# A nanobody against human Grifin

Human Grifin is a galectin-related protein of the eye lens. The site considered here consists of β-strands near the two ends of its chain, together with adjoining loops.

Target sequence: MAVQSKAFCAGGLAPGWKLLVQGHADSGEDRFETNFLLETGDIAFHIKPRFSSATVVGNAFQYGRWGPEQVSSIFPLAPGEPFEIEVSWDAEHFHVYAPEHKVLQFPCRQRPLGATTRVRVLSDHCLAQVELAKRGLSWGDRGY

Starting nanobody: QVQLVESGGGLVQPGGSLRLSCAASGFIFDDLDDNWVRQPPGKGLEWVSDIKRDSGKKTYADSVEGRFTIIRDNDKKMVYLQMTSLKTEDTAVYYCARGRMYTVDGKIVAIIKYEGQGTQVTVSS

Backbone model:
């Protein structure tokens, strides 16, 4: 699985922003993940759809180890279909949405939370778009 | 399939100059821009500069404005970064990259799709 996109921002990611990822699930393989990185190399938020269990997993990586997984049974991907995933965050949580679904709400495990500076998207699936934006009216005019 | 190879890094003294080169091969027409990004020791990636594919408009990070110049030669499929008045804080691995740069809420955001293996620049007395 290869890094397909990196997103970064000088001064870090602000609360009230979002990441949008659009692509196609070319197979039923677990070949997609997104990592929100601190300058230290720790992962503030890791999100990975698992086709094998039809779940979406959230976690964090600090001090050389993974924490406990948070698992959602809401699985908004299907082999051979387009997909769209939105991740937004505030000071306390990361929020994961797909069209018509709130997939996961993951509490921030690291303090201070404003130190996340990069997003890395790894995928063997075809990605059409990776975008950082300010959270506003999106997804049918709903907040997260 | 785009391949990018950086060269021209090295050791220079503060106040010195250096020109980085990026050779592109396997290029397929897309709407991505040419970028330079860097990674200082023990830190994350920083966006340095871009040149827009269509307009040729050049944009620079505040920390390098007035000292660095991005140059694109479409005939040779080369992108350069001319660096002058180098400072110790310019020490980093420099990558050329294809992607987009824009602003969100007054902050510069870069989305990078392709990048090379990097070239080391060390600015030291």
């Amino acid at each position: 699985m290869a890094v397909q996109s990196k997103a970064f921002c000088a001064g870090g990611l602000a609360p009230g922003w979002k990441l949008l990822v659009q692509g196609h699930a070319d197979s039923g393989e677990d070949r997609f993940e997104t990592n929100f990185l601190l300058e230290t190399g720790d992962i503030a938020f890791h999100i990975k759809p698992r086709f094998s269990s039809a779940t979406v997993v959230g976690n964090a990586f600090q001090y050389g180890r993974w924490g406990p997984e948070q698992v959602s049974s809401i699985f908004p991907l299907a082999p051979g279909e387009p997909f769209e995933i939105e991740v937004s965050w505030d000071a306390e949580h990361f929020h994961v949405y797909a069209p018509e679904h709130k997939v996961l709400q993951f509490p921030c495990r690291q303090r201070p939370l404003g130190a996340t500076t990069r997003v890395r998207v790894l995928s063997d699936h075809c990605l059409a778009q990776v975008e950082l934006a300010k959270r506003g009216l999106s997804w049918g005019d709903r907040g997260y | 399939q785009v391949q990018l190879v950086e060269s021209g890094g090295g050791l220079v003294q503060p106040g010195g100059s250096l020109r980085l080169s990026c050779a592109a091969s396997g290029f397929i027409f897309d709407d991505l821009d040419d970028n330079w990004v860097r990674q200082p020791p023990g830190k994350g990636l920083e966006w340095v500069s871009d040149i827009k594919r269509d307009s040729g408009k050049k944009t620079y990070a505040d920390s390098v404005e007035g000292r660095f110049t991005i140059i694109r030669d479409n005939d040779k499929k080369m992108v350069y970064l001319q660096m002058t008045s180098l400072k110790t804080e310019d020490t980093a691995v420099y990558y050329c990259a294809r992607g987009r740069m824009y602003t969100v809420d007054g902050k510069i955001v870069a989305i990078i799709k392709y990048e090379g293996q990097g070239t080391q620049v060390t600015v030291s007395s």

Numbering runs sequentially along each chain rather than following an antibody scheme. All structures and binding effects here are computed and would need testing in the laboratory.

At the start, the nanobody's long CDR3 loop pairs its backbone with the strand carrying Grifin's Lys6 and Phe8 and reaches across to Grifin's Trp17. Each mutant is made from, and compared with, the current lead, meaning the best nanobody so far.

## The Trp17 patch and the neighbouring strand

Does Val104Leu give Grifin a stronger partner than the starting design? Yes, it is predicted to be stronger, and it becomes the current lead. Valine rests against Grifin's Trp17, Ala133 and Lys134. Leucine keeps those contacts and also reaches Leu132, so its extra carbon probably covers this largely nonpolar patch more fully.

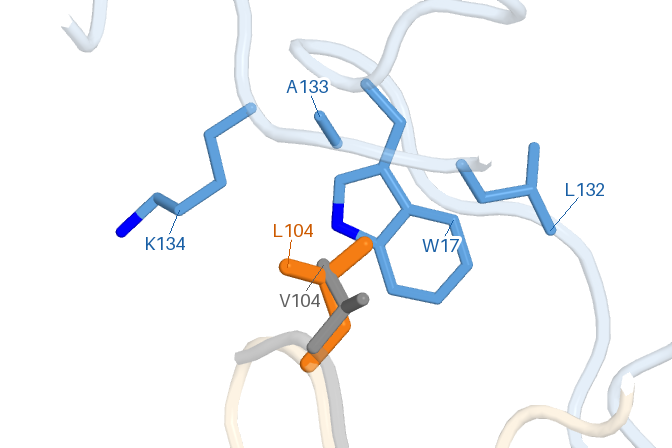
Val104Leu, with the old side chain in gray, the new one in orange, and Grifin's Trp17, Leu132, Ala133 and Lys134 in blue. These views use one predicted model apiece and draw its polar contacts as dashes; only those that persist from model to model count as bonds in the text.

Would Ala110Val be preferred over the current lead? Yes, it is modelled to bind better and is carried forward. Both residues lie against Grifin's Phe8 and hydrogen-bond with it backbone to backbone. Valine offers more nonpolar surface and favors a strand conformation, either of which may help. Nearby, the binder's Ile112 gains a backbone hydrogen bond to Grifin's Ser5.

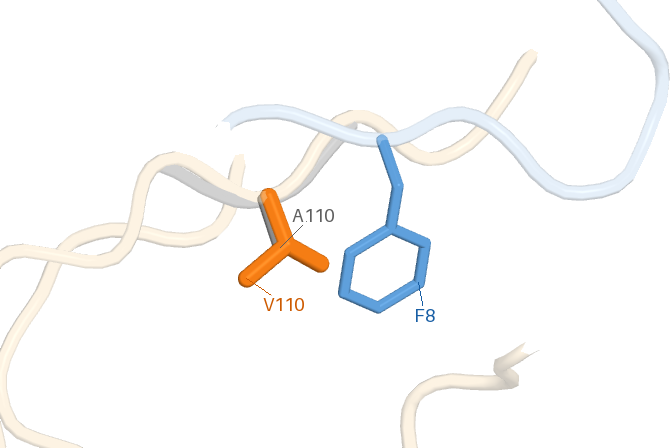
Ala110Val beside Grifin's Phe8.

Does Ile108Val reduce binding? No, predicted binding holds, and the lead stays as it is. Either side chain only grazes Grifin's Phe8, Cys9 and Ala10, so there seems little to lose by trimming it.

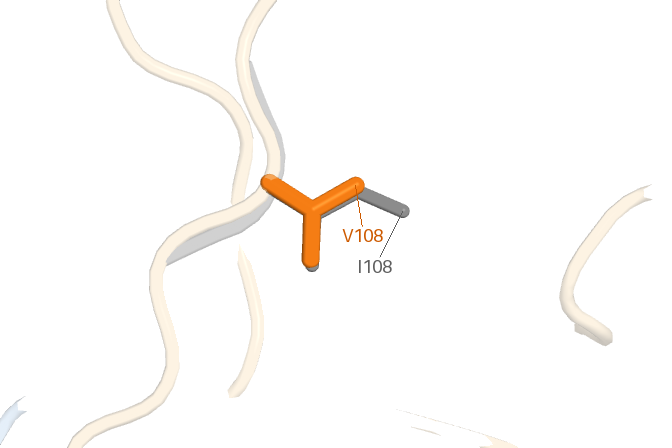
Ile108Val, with no Grifin residue close enough to be drawn.

Does Arg53Trp/Leu104Glu/Val110Ala make a stronger partner? No, it is predicted to be far weaker, with no reliable placement on Grifin. The binder's Arg53 has no lasting target contact in the lead. Glu104 would bring a charge to Grifin's Trp17 patch, and Ala110 undoes an earlier gain. Both are plausible causes, but the effects cannot be separated.

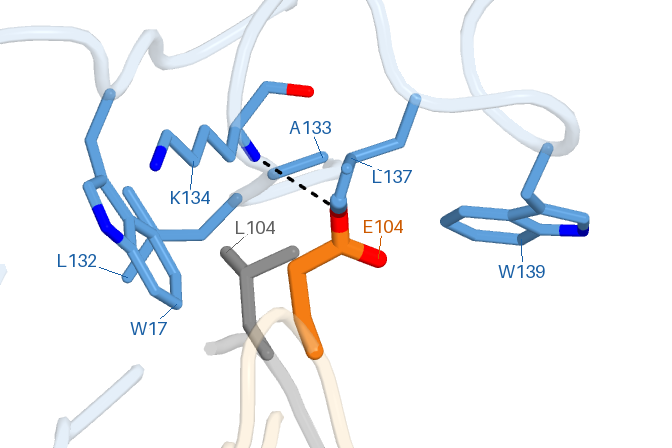
Leu104Glu with Grifin residues including Trp17, Leu132, Ala133 and Lys134.

Would Lys107Arg be preferred for engaging Grifin? No, neither version is computed to bind better, so lysine stays. Both lean on Grifin's Cys9 and Trp17, and arginine adds hydrogen bonds to the backbone of Gly11 and Gly12. These may do little more than replace bonds to water.

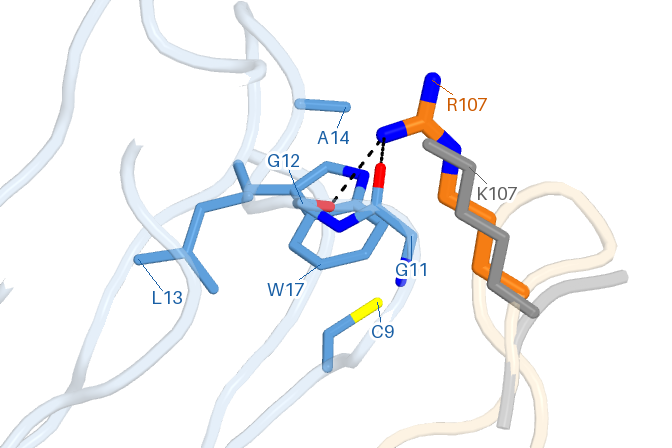
Lys107Arg near Grifin's Cys9, Gly11, Gly12 and Trp17.

## The strand pairing around Phe8

Does Val110Trp reduce binding? Yes, predicted binding falls sharply, and valine is kept. Tryptophan preserves the backbone pairing with Grifin's Phe8 and even reaches Ala10, but the binder's framework residue Val37 loses touch with Phe8. The bulky ring may disturb how the nanobody closes around that side chain.

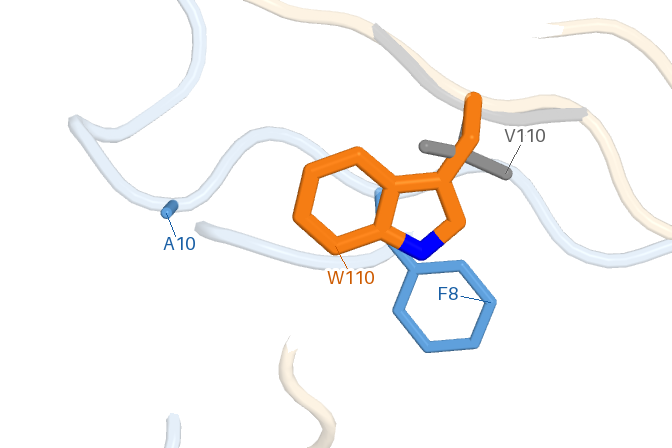
Val110Trp beside Grifin's Phe8 and Ala10.

Does Ile112Glu give Grifin a stronger partner? No, the prediction is a far weaker one, and the lead stands. Isoleucine sits against Grifin's Phe8 while its backbone bonds to Ser5 and Lys6. The mutant has no dependable bound structure, plausibly because a carboxylate is costly to bury beside an aromatic ring.

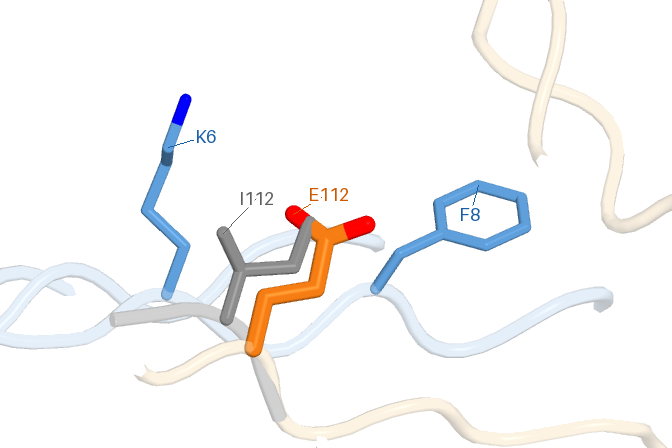
Ile112Glu beside Grifin's Lys6 and Phe8.

Would Ile111Ser be preferred over the current lead? No, they are modelled as about equal, and isoleucine remains. It nestles against Grifin's Ala7, Val130 and Leu132, whereas serine hardly reaches the surface. The binder's Lys113 and Tyr114 gain contact with Grifin's Leu127, which may offset the loss.

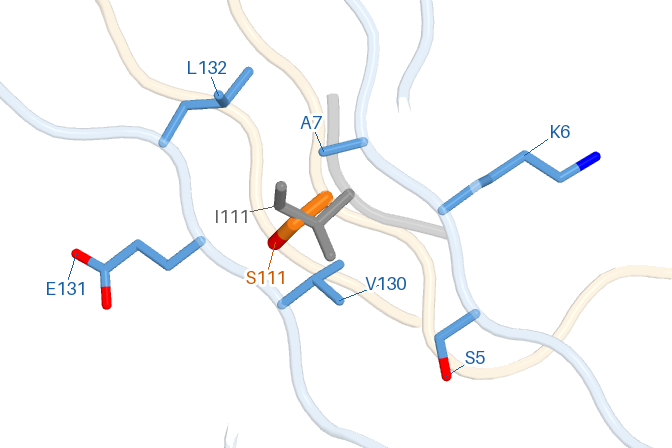
Ile111Ser with Grifin residues including Lys6, Ala7, Val130 and Leu132.

## The glycine loop and the Gln129 edge

Does Asp34Ser/Lys107Arg/Lys113Tyr reduce binding? No, predicted binding rises slightly, and this mutant becomes the current lead. Binder position 34 makes no stable target contact either way. Arg107 again bonds to the backbone of Grifin's Gly11 and Gly12, a change that is neutral alone. Where Lys113 merely brushes Grifin's Gln4 and Leu127, tyrosine lies against Ser5 and Gln129 and hydrogen-bonds to the Val130 backbone. This mutant by itself cannot assign the credit.

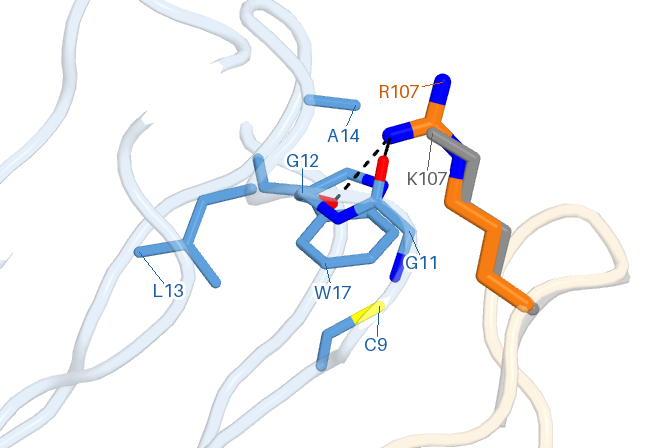
Lys107Arg with Grifin's Cys9, Trp17 and the loop from Gly11 to Ala14.

Does Tyr113Lys make a stronger partner? No, it is predicted to be weaker, so tyrosine stays. Lysine only skims the surface, giving up the contact with Grifin's Gln129 and the bond to Val130, while the binder's Tyr114 parts from Grifin's Leu127. This reversal isolates position 113 and shows that tyrosine contributes in the current lead.

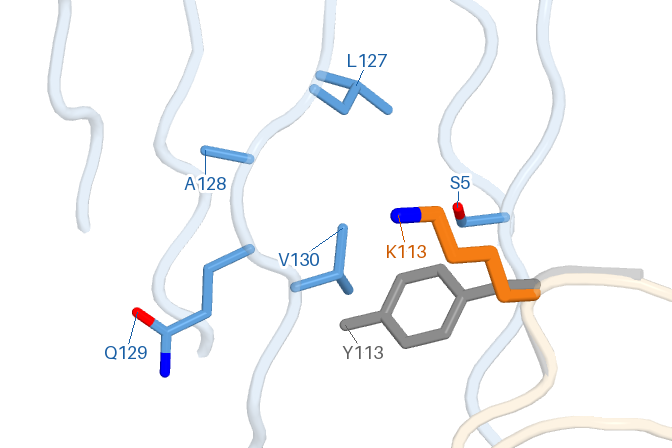
Tyr113Lys near Grifin's Ser5, Leu127, Gln129 and Val130.

Would Tyr113Asp be preferred for engaging Grifin? No, the lead is computed to bind far better and is retained. Aspartate scarcely meets Grifin's Gln4 and Ser5, and new contacts from the binder's Arg100 to Grifin's Val130 and Gly143 do not compensate. A short, charged side chain probably cannot supply tyrosine's reach, flat surface or hydrogen-bond donor.

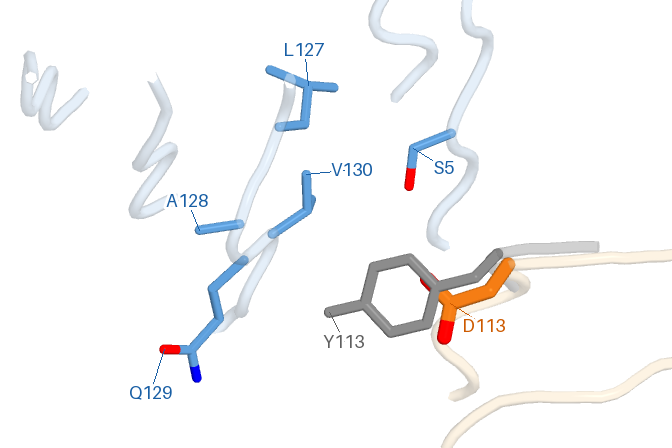
Tyr113Asp near Grifin's Ser5, Leu127, Gln129 and Val130.

## Across the nonpolar face, from Trp17 to Phe8

Does Val109Asp reduce binding? Yes, the predicted loss is large, and the mutation is dropped. Valine fits against Grifin's Trp17 and Leu132, while the aspartate mutant finds no convincing binding position. Stripping water from a charge next to these hydrophobic side chains is the likely penalty.

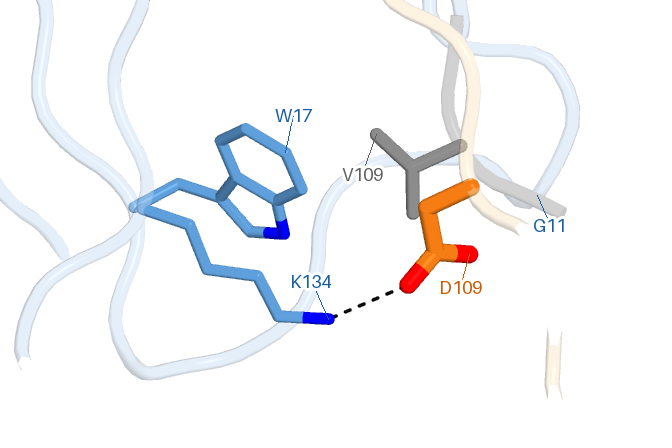
Val109Asp, with the old binder laid onto the new pose, near Grifin's Gly11, Trp17 and Lys134.

Does Met101Arg/Leu104Pro/Tyr113Gln give Grifin a stronger partner? No, it is expected to be far weaker, and the lead is unchanged. The binder's Met101 has no consistent target contact, but Leu104 covers Grifin's Trp17 patch and Tyr113 meets its Gln129 edge. Proline may distort the loop, and glutamine lacks tyrosine's ring. The mutant's placement is uncertain, and no single mutation can be blamed.

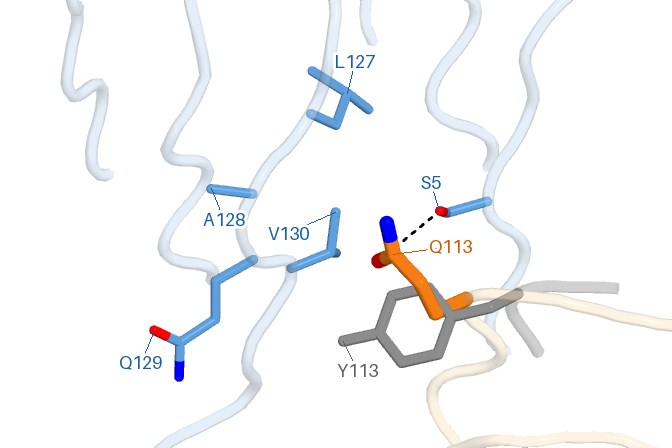
Tyr113Gln with Grifin's Ser5 and the stretch from Leu127 to Val130.

Would Arg107Ile/Val109Leu/Val110Phe be preferred over the current lead? No, the lead is modelled to bind far better and stays. No trustworthy complex emerges for the mutant. Isoleucine cannot make arginine's side-chain bonds to Grifin's glycine loop, and enlarging both valines may crowd Grifin's Trp17 and Phe8. Trouble from phenylalanine would fit the Val110Trp result, but it is not tested alone.

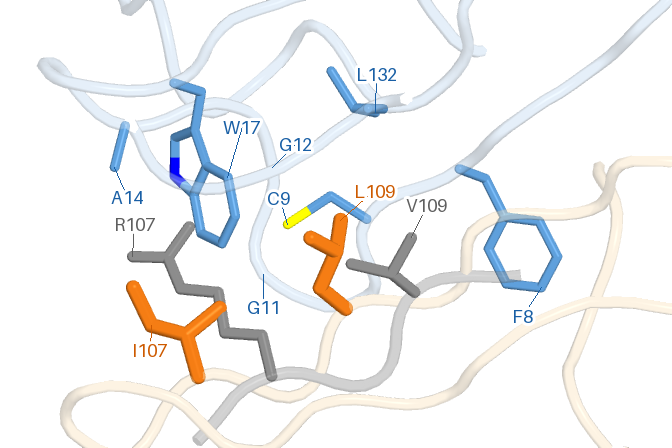
Arg107Ile/Val109Leu near Grifin's Phe8, Cys9, Gly11, Gly12, Trp17 and Leu132.

Does Val110Leu reduce binding? No, computed binding holds, though without a gain the lead keeps valine. Leucine preserves the backbone bond to Grifin's Phe8, but it and the binder's Val37 and Ile112 no longer press against that residue. New contacts elsewhere, with Grifin's Cys9, Gly11 and Leu127, may balance this.

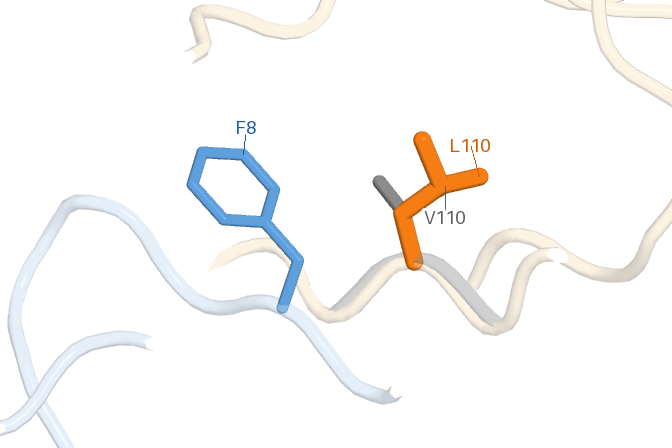
Val110Leu beside Grifin's Phe8.

Does Leu104Glu/Val109Ala/Tyr113Met make a stronger partner? No, it is predicted to be far weaker and is set aside, with its bound arrangement unresolved. Glutamate and alanine replace the binder's nonpolar cover over Grifin's Trp17 and Leu132 with a charge and a smaller group. Methionine lacks the hydroxyl for bonding to Grifin's Val130. Any of these could contribute.

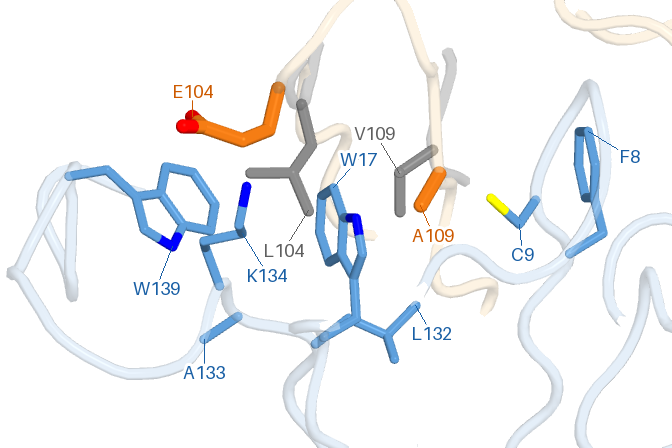
Leu104Glu/Val109Ala with Grifin residues including Trp17, Leu132, Ala133 and Lys134.

## The whole interface

The best design overall carries Asp34Ser/Val104Leu/Lys107Arg/Ala110Val/Lys113Tyr. It is predicted to bind far better than the starting nanobody, and its interface is modelled with confidence.

Final nanobody: QVQLVESGGGLVQPGGSLRLSCAASGFIFDDLDSNWVRQPPGKGLEWVSDIKRDSGKKTYADSVEGRFTIIRDNDKKMVYLQMTSLKTEDTAVYYCARGRMYTLDGRIVVIIYYEGQGTQVTVSS

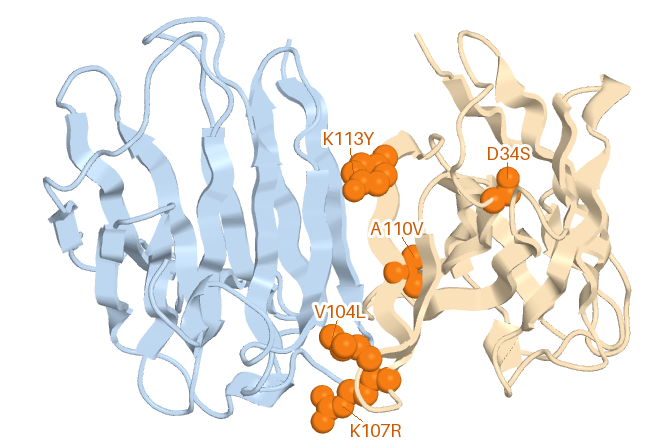
The final complex, with Grifin in pale blue, the nanobody in pale orange, and side chains that differ from the start as orange spheres.

The predictions favor a binder whose positions 110 and 112 pair, backbone to backbone, with Grifin's Phe8 and Lys6. Position 110 suits a medium aliphatic residue: valine beats alanine, and leucine does about as well as valine. Ile112 and the framework's Val37, Leu45 and Trp47 complete the nonpolar surroundings of Grifin's Phe8.

Over Grifin's Trp17 and Leu132, the favored binder residues are leucine at 104 and valine at 109. At the Gln129 edge, tyrosine at 113 outperforms lysine and aspartate. Salt bridges from the binder's Asp105 and Glu115 to Grifin's Lys134 and Lys6, respectively, flank the site, though their value is untested.

Binder positions 107, 108 and 111 tolerate the single mutations tried, so a contact gained or lost need not change the outcome. The predictions most clearly disfavor acidic residues at 109, 112 and 113 and tryptophan at 110. Glutamate or proline at 104 and phenylalanine at 110 are also suspect, but that evidence comes only from combined mutations.